Tuning a minibinder against a Ruminococcus helix-turn-helix regulator

The target was a helix-turn-helix transcriptional regulator from Ruminococcus, possibly a single domain of it. All structures and outcomes here came from computational prediction, and none from measurement.

Target sequence: MPAKKITANDVISKRLRSIRAGNDITQAKIAKRLSMTQTAVSRWERQFGTMNAEQIVTYCKIIGANPEEIFAEYCRERSVRR

Starting design, a 79-residue minibinder: NDFLDWMLVIIERMLGKLKDNPELYKRFSHIRRQVEELAKSPKNENQEEQVDKLTDQLEKLMEKGWKYEKEKKKEKKKQ

This is the structural model for those sequences.
């Protein structure tokens, strides 16, 4: 992984963390609701690319993000980094 | 494959919101079919270009879908 390059996945990971924190939702609350460990939730948030499509939608809905808007942001970041 | 799967999930969500708009529903359904066909195809040298083209089309169509949703909410408030 290039140490100095920011990927589309990195941008979205940061975006999701900002939304979750801005809505006062803790990773512990998410972990409890999804029957996951807090460590697993932390990994999803730090490494957006490790989630599959259904997990992304589920995570977005829990943190109060619009899954369609996140998809659109990802596409713009992906396009720029071509 | 993972990105194509994400596109399909997003399209399904848009279709669920647009059942009362046949024109937009038809356009999303068309893109859905193209993505499904691409997902079934063996990987080839043109796949990235095809994915990029469909992605651009979907992005534009999603903007139209969101505008329709906002207009629909405005009309309900006037009632």
């Amino acid at each position: 992984m290039p140490a100095k390059k920011i990927t589309a996945n990195d941008v979205i990971s940061k975006r999701l963390r900002s939304i979750r924190a801005g809505n006062d939702i803790t990773q512990a609350k998410i972990a409890k609701r999804l029957s996951m460990t807090q460590t697993a939730v932390s990994r999803w948030e730090r490494q957006f690319g490790t989630m599959n499509a259904e997990q992304i939608v589920t995570y977005c809905k829990i943190i109060g993000a619009n899954p369609e808007e996140i998809f659109a942001e990802y596409c713009r970041e992906r396009s720029v980094r071509r | 494959n993972d990105f194509l799967d994400w596109m399909l999930v997003i399209i399904e969500r848009m279709l669920g919101k647009l059942k009362d708009n046949p024109e937009l529903y038809k356009r999303f359904s068309h893109i859905r079919r193209q993505v499904e066909e691409l997902a079934k195809s063996p990987k080839n040298e043109n796949q990235e270009e095809q994915v990029d083209k469909l992605t651009d089309q979907l992005e534009k169509l999603m903007e139209k879908g969101w505008k329709y949703e906002k207009e629909k909410k405005k009309e309900k408030k006037k009632q």

The binder lay against a mostly helical surface, using its first and third helices. On helix 1, Trp6 nestled among target Phe48, Ala53, Ile56, Ile70, Phe71 and Tyr74. Binder Phe3, Met7 and Ile10 gathered around target Phe71, joined by Leu58 and Met62 from helix 3. Salt bridges flanked this hydrophobic patch, linking binder Arg13 and Lys17 to target Glu68, and binder Asp52 to target Arg78 and Arg82.

Each trial made a pair of substitutions in the best binder so far, called the parent, and was compared with it.

Trial 1. Leu58 to Arg and Glu59 to Leu left the binder's predicted hold on the target far looser than the parent's. On helix 3, Leu58 had rested against target Phe71, whereas arginine found no stable partner. Position 59 shifted from target Cys75 to Arg76, and binder Met62 lost target Glu68. A charged side chain probably suited the hydrophobic patch poorly, and the parent was kept.

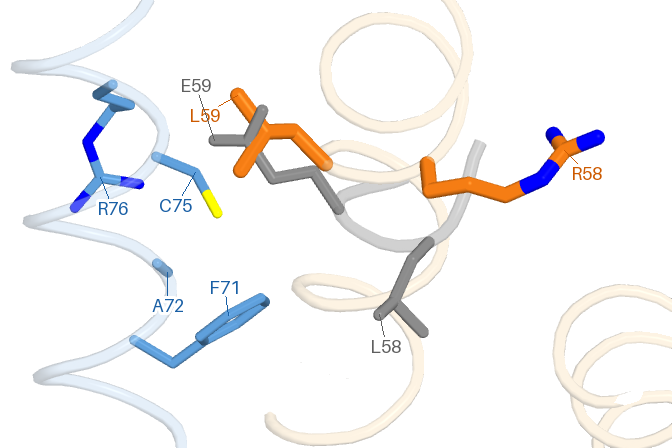
Leu58 to Arg and Glu59 to Leu near target Phe71, Ala72, Cys75 and Arg76, with old side chains gray, new ones orange and target residues blue. Dashes in these pictures mark polar contacts in a single prediction; only those that persist from model to model count as bonds in the text.

Trial 2. In terms of predicted binding, Ile10 to Val with Arg13 to Leu was a step backward. On helix 1, the shorter valine kept target Glu68 and Phe71 but no longer reached Pro67. Leu13 gave up the salt bridge to target Glu68 and the contact with Val57. Removing a positive charge near target Lys61 apparently did not repay those losses.

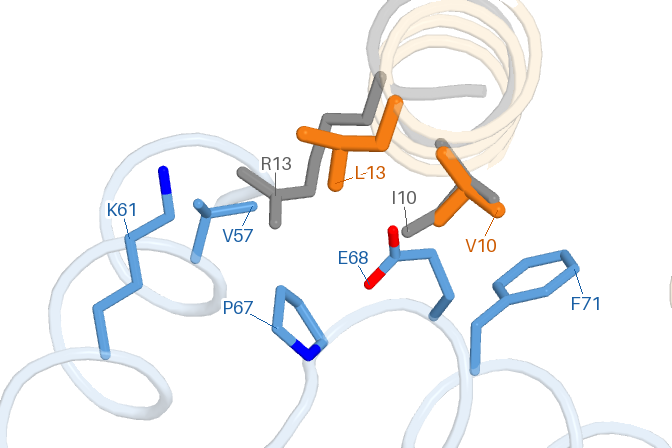
Ile10 to Val and Arg13 to Leu beside target Val57, Lys61, Pro67, Glu68 and Phe71.

Trial 3. With Lys17 to Pro and Thr55 to Glu in place, the binder was predicted to outperform the parent. Position 17, in a loop, lost its salt bridge to target Glu68. On helix 3, Glu55 kept threonine's contact with target Cys75 and added a salt bridge to Arg78. The new charge pair may have helped, or proline may have stiffened the loop. Both substitutions were carried forward in the new parent.

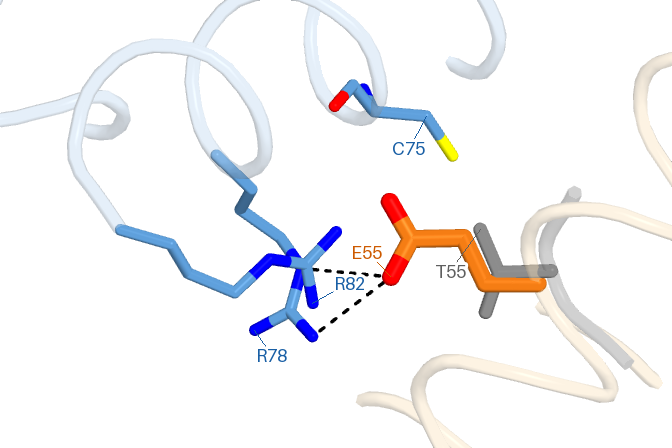
Thr55 to Glu with target Cys75, Arg78 and Arg82.

Trial 4. The computed change in binding for Glu55 to His and Met62 to Ile was a large decrease. Glu55 had paired with target Arg78, and Met62 had lain against target Glu68 and Phe71. The variant could not be placed reliably on the target, so there were no new contacts to explain the result. The parent stayed.

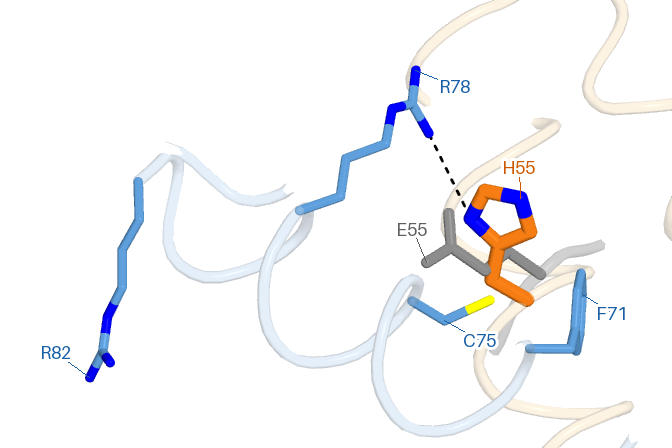
Glu55 to His with target Phe71, Cys75, Arg78 and Arg82.

Trial 5. Glu55 to Ser and Leu58 to Phe made little difference to predicted complex formation. Serine lost the bridge to target Arg78 and only grazed Cys75, while Phe58 maintained the packing against target Phe71. Binder Glu59 gained a bridge to target Arg76, and binder Met62 and Trp66 reached target Ala72, although Met62 left target Glu68. Gains and losses may have cancelled, and the parent was retained.

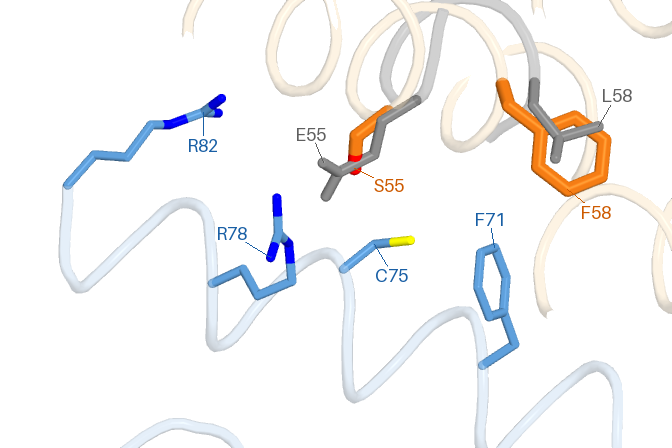
Glu55 to Ser and Leu58 to Phe near target Phe71, Cys75, Arg78 and Arg82.

Trial 6. Leu58 to Ser and Met62 to Glu greatly loosened the modelled grip on the target. Both original side chains had covered target Phe71. The binder now adopted a different pose, with Ser58 lacking a lasting contact and Glu62 pairing with target Lys14. Making this part of helix 3 polar probably removed a surface that had favored the original arrangement.

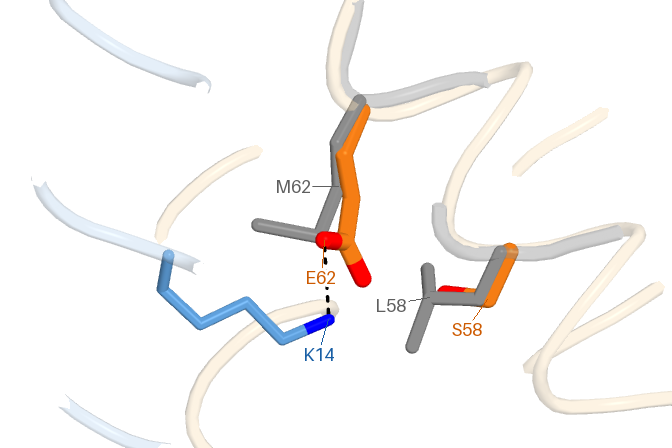
Leu58 to Ser and Met62 to Glu with target Lys14, the old binder laid onto the new pose.

Trial 7. For expected binding, Leu58 to Val with Met62 to Leu was a setback. Val58 scarcely reached target Phe71, and Leu62 kept that ring but lost target Glu68. Binder Trp66 picked up target Ala72. Since both replacements were hydrophobic, reach and shape seemed to matter as well as chemistry.

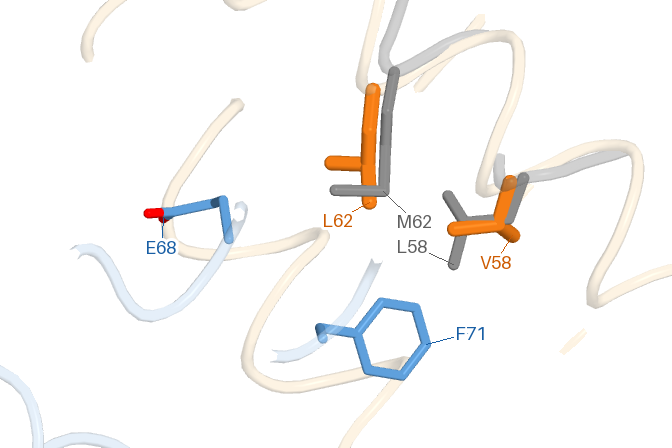
Leu58 to Val and Met62 to Leu beside target Glu68 and Phe71.

Trial 8. Carrying Asp52 to Glu and Leu58 to Tyr, the binder fell far short of the parent in predicted affinity. Glu52 kept the bridge to target Arg82 but lost the one to Arg78. Tyr58 met target Phe71 and Ala72 and hydrogen-bonded to the backbone of Glu68. However, binder Met62 came off target Phe71, and binder Arg13 stopped packing against target Pro67 and Glu68. Accommodating the tyrosine hydroxyl may have disturbed the surrounding fit.

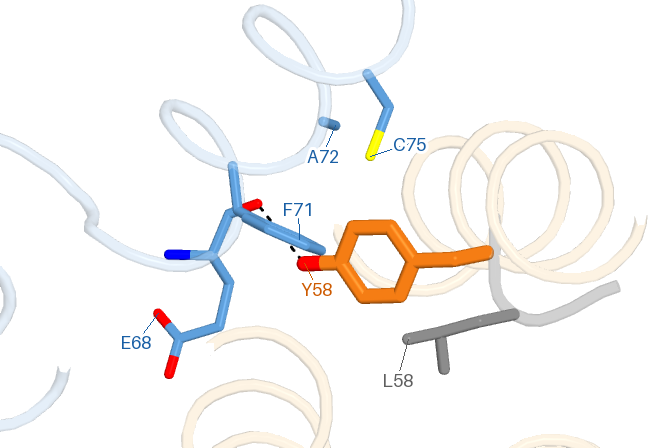
Leu58 to Tyr among target Glu68, Phe71, Ala72 and Cys75.

Trial 9. For Trp6 to Ile and Trp66 to Arg, computed binding dropped sharply. Trp6 had spread its broad ring across the target's hydrophobic patch, while Trp66, on helix 3, had leaned on target Glu68. No dependable pose emerged. Isoleucine was plausibly too small to replace the ring, though the effect of Arg66 could not be separated.

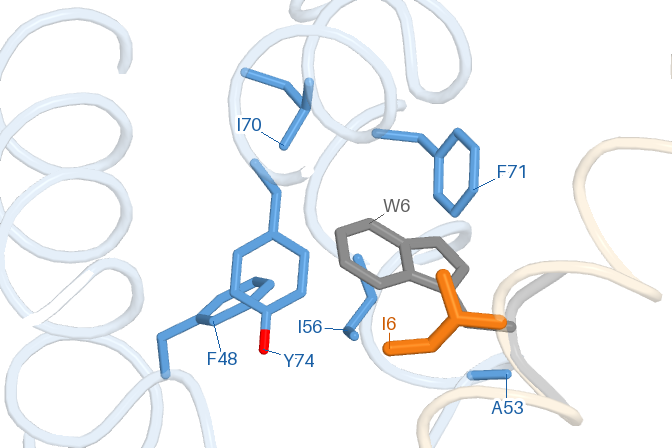
Trp6 to Ile, laid onto the earlier design's pose, among target Phe48, Ala53, Ile56, Ile70, Phe71 and Tyr74.

Trial 10. Phe3 to Ala and Asp52 to Asn left modelled complex formation about where it was. Ala3 abandoned the contacts with target Phe71, Tyr74, Cys75 and Arg78. Asn52 replaced the salt bridges to target Arg78 and Arg82 with hydrogen bonds, and binder Glu59 and Trp66 gained target Ala72. The contacts did not readily explain why losing so much aromatic packing was tolerated. Neither substitution was kept.

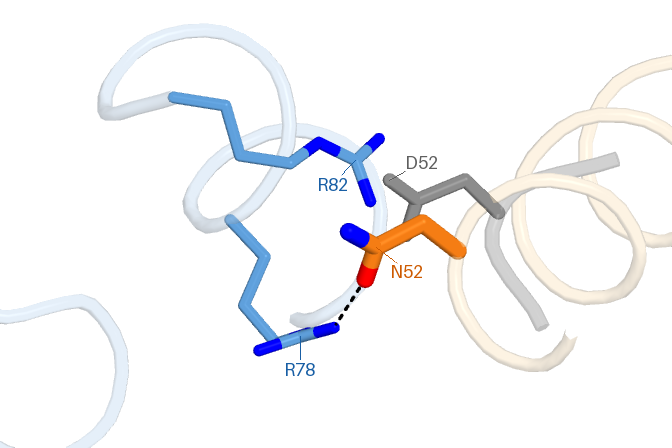
Asp52 to Asn with target Arg78 and Arg82.

Trial 11. Asp5 to Asn and Val9 to Ala made the predicted hold much weaker. On helix 1, Asp5 had only brushed target Ala53, while Val9 had sat against it. The variant's placement was uncertain. Valine may have supplied useful packing, but these modest contacts hardly accounted for so large a loss.

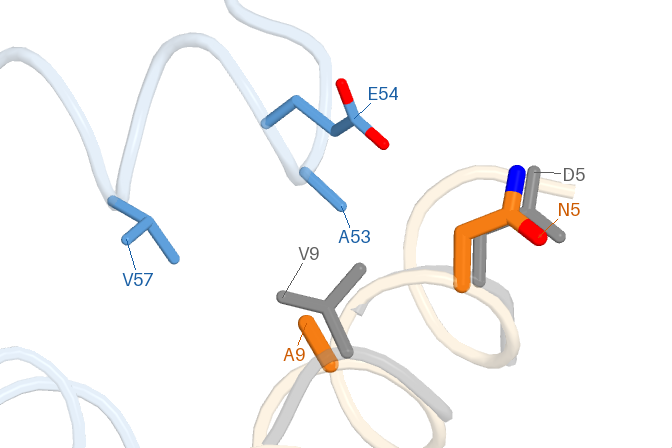
Asp5 to Asn and Val9 to Ala, laid onto the earlier design's pose, near target Ala53, Glu54 and Val57.

Trial 12. In computed binding, Asp5 to Asn with Glu59 to Ala was a step down from the parent. Asn5 skimmed target Ala53 as aspartate had, while Ala59 retained little of the contact with target Cys75. Binder Phe3 also lost that cysteine, and binder Trp6 lost target Ile70. New packing of binder Glu55 on target Arg78 and binder Trp66 on target Ala72 apparently did not compensate.

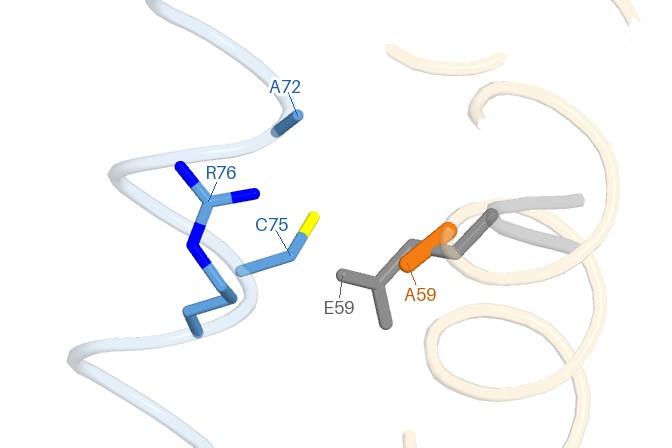
Glu59 to Ala beside target Ala72, Cys75 and Arg76.

Trial 13. With Arg13 to Ile and Leu58 to Tyr, the binder was predicted to underperform the parent by a wide margin. No trustworthy pose remained to inspect. Isoleucine could not reproduce the salt bridge to target Glu68, and tyrosine would have brought a hydroxyl where leucine had met target Phe71. Either could have contributed, in keeping with trials 2 and 8.

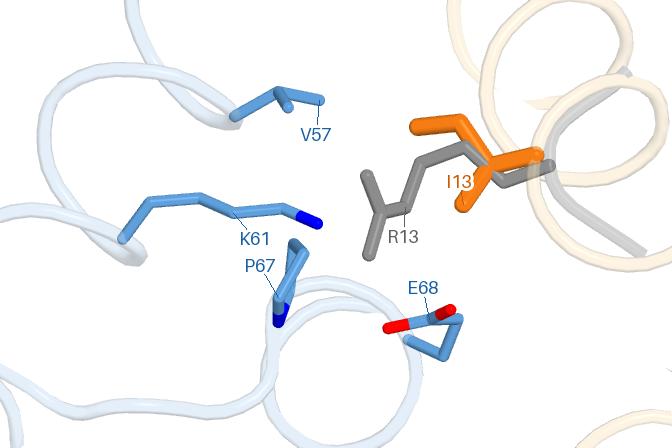
Arg13 to Ile with target Val57, Lys61, Pro67 and Glu68.

Trial 14. The predicted change in binding for Asn1 to Met and Asp52 to Trp was an increase. At the binder's N-terminus, Asn1 had no settled partner, but Met1 packed against target Gly49 and Tyr74 and formed a backbone-to-backbone hydrogen bond with that glycine. Trp52 traded salt bridges for packing on target Arg78, Ser79 and Arg82, plausibly because arginine's long chain and flat charged group suit an aromatic ring. Binder Val9 also gained target Glu54. Neither substitution could be credited alone, and both entered the new parent.

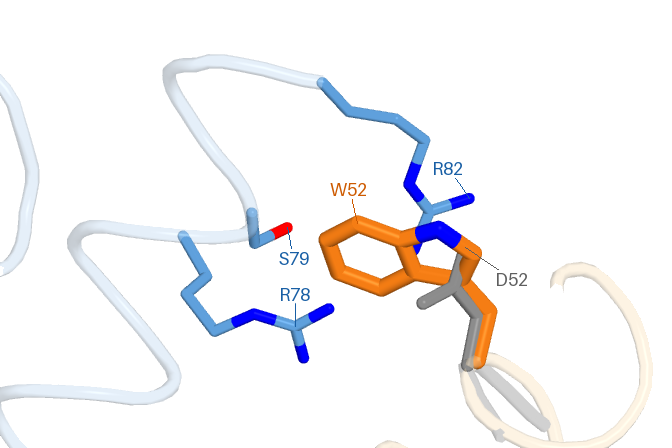
Asp52 to Trp with target Arg78, Ser79 and Arg82.

Trial 15. Phe3 to Leu and Glu55 to Ala brought a large loss in modelled complex formation. Leu3 kept only target Tyr74, losing Phe71, Cys75 and Arg78, and Ala55 gave up the salt bridge to that arginine. Binder Met1 gained target Phe48 and Ile56, while binder Trp52 exchanged target Ser79 for Tyr74. Shrinking both side chains probably left target Cys75 and Arg78 poorly covered.

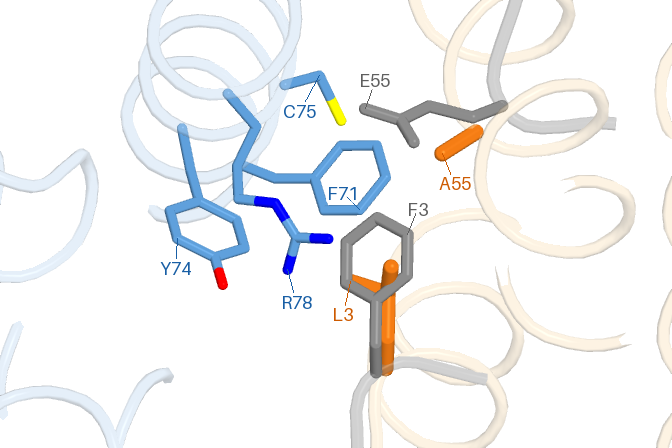
Phe3 to Leu and Glu55 to Ala near target Phe71, Tyr74, Cys75 and Arg78.

Trial 16. Phe3 to Met and Asp5 to Glu left the expected hold looser than the parent's. Met3 likewise kept only target Tyr74, although the longer Glu5 now packed against target Ala53. Binder Met1 again reached target Phe48 and Ile56, and binder Glu59 moved from target Cys75 to Arg76. The Phe3 ring may have mattered in this parent, though trial 10 suggested that its value depended on the surrounding sequence.

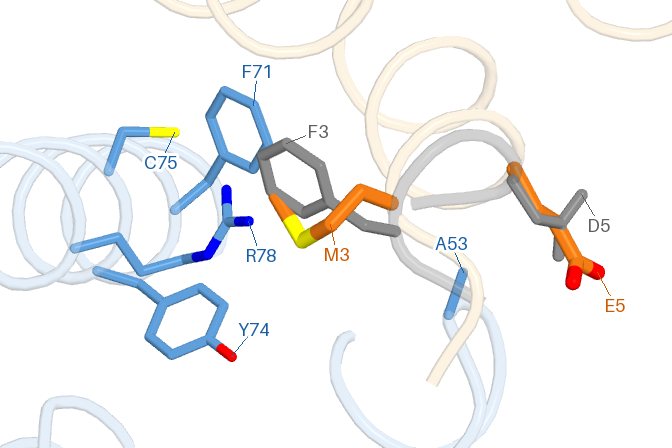
Phe3 to Met and Asp5 to Glu with target Ala53, Phe71, Tyr74, Cys75 and Arg78.

Trial 17. In terms of predicted binding, Ile10 to Ala with Leu58 to Val was a long step backward. Both smaller residues still touched target Phe71, but position 10 and binder Trp66 lost target Glu68, and binder Arg13 lost target Pro67. Thinner hydrophobic packing probably outweighed a new salt bridge from binder Glu59 to target Arg76.

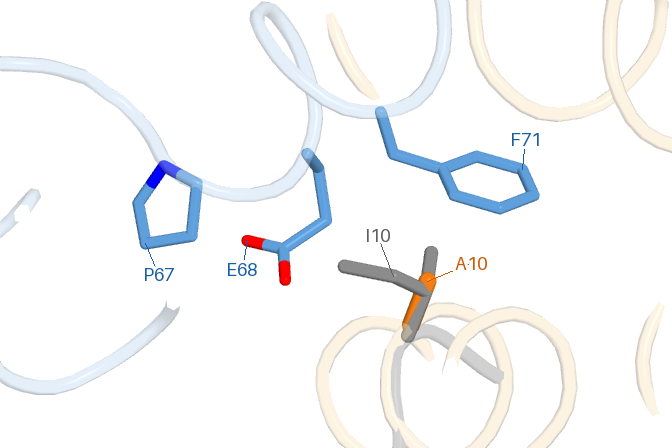
Ile10 to Ala beside target Pro67, Glu68 and Phe71.

The best design came from trial 14 and carried Asn1 to Met, Lys17 to Pro, Asp52 to Trp and Thr55 to Glu. It was predicted to bind far better than the starting design, with a confidently modelled interface.

Final sequence: MDFLDWMLVIIERMLGPLKDNPELYKRFSHIRRQVEELAKSPKNENQEEQVWKLEDQLEKLMEKGWKYEKEKKKEKKKQ

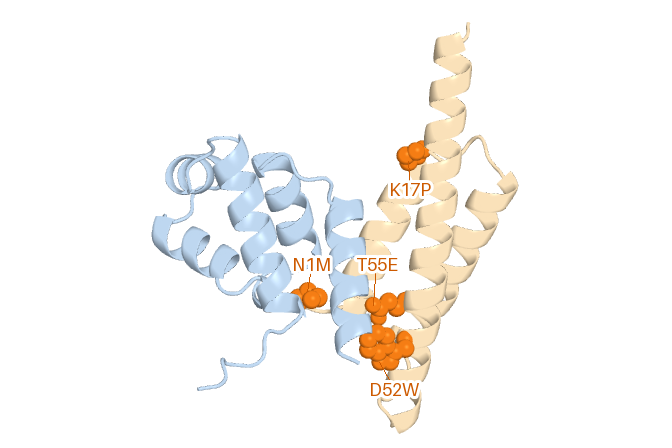
The whole final complex, with the target pale blue, the binder pale orange and side chains that differ from the start as orange spheres.

The predictions favored a well-filled hydrophobic surface around target Phe71, built from binder Trp6, Met7, Ile10, Leu58 and Met62, with Val9 nearby and Phe3 best left aromatic in the final design. Position 58 accepted phenylalanine in one pairing, whereas every pair that put valine, serine, arginine or tyrosine there fared worse.

Around that core, they favored binder Arg13 facing target Glu68, binder Glu55 facing target Arg78, and binder Glu59 reaching target Cys75. Met1 and Trp52 together extended the binder's packing at the edges. Because substitutions came in pairs, these preferences remained inferences. The changes most consistently disfavored were shrinking binder positions 10 and 58, putting polar groups against target Phe71, and replacing binder Arg13 with a hydrophobic residue.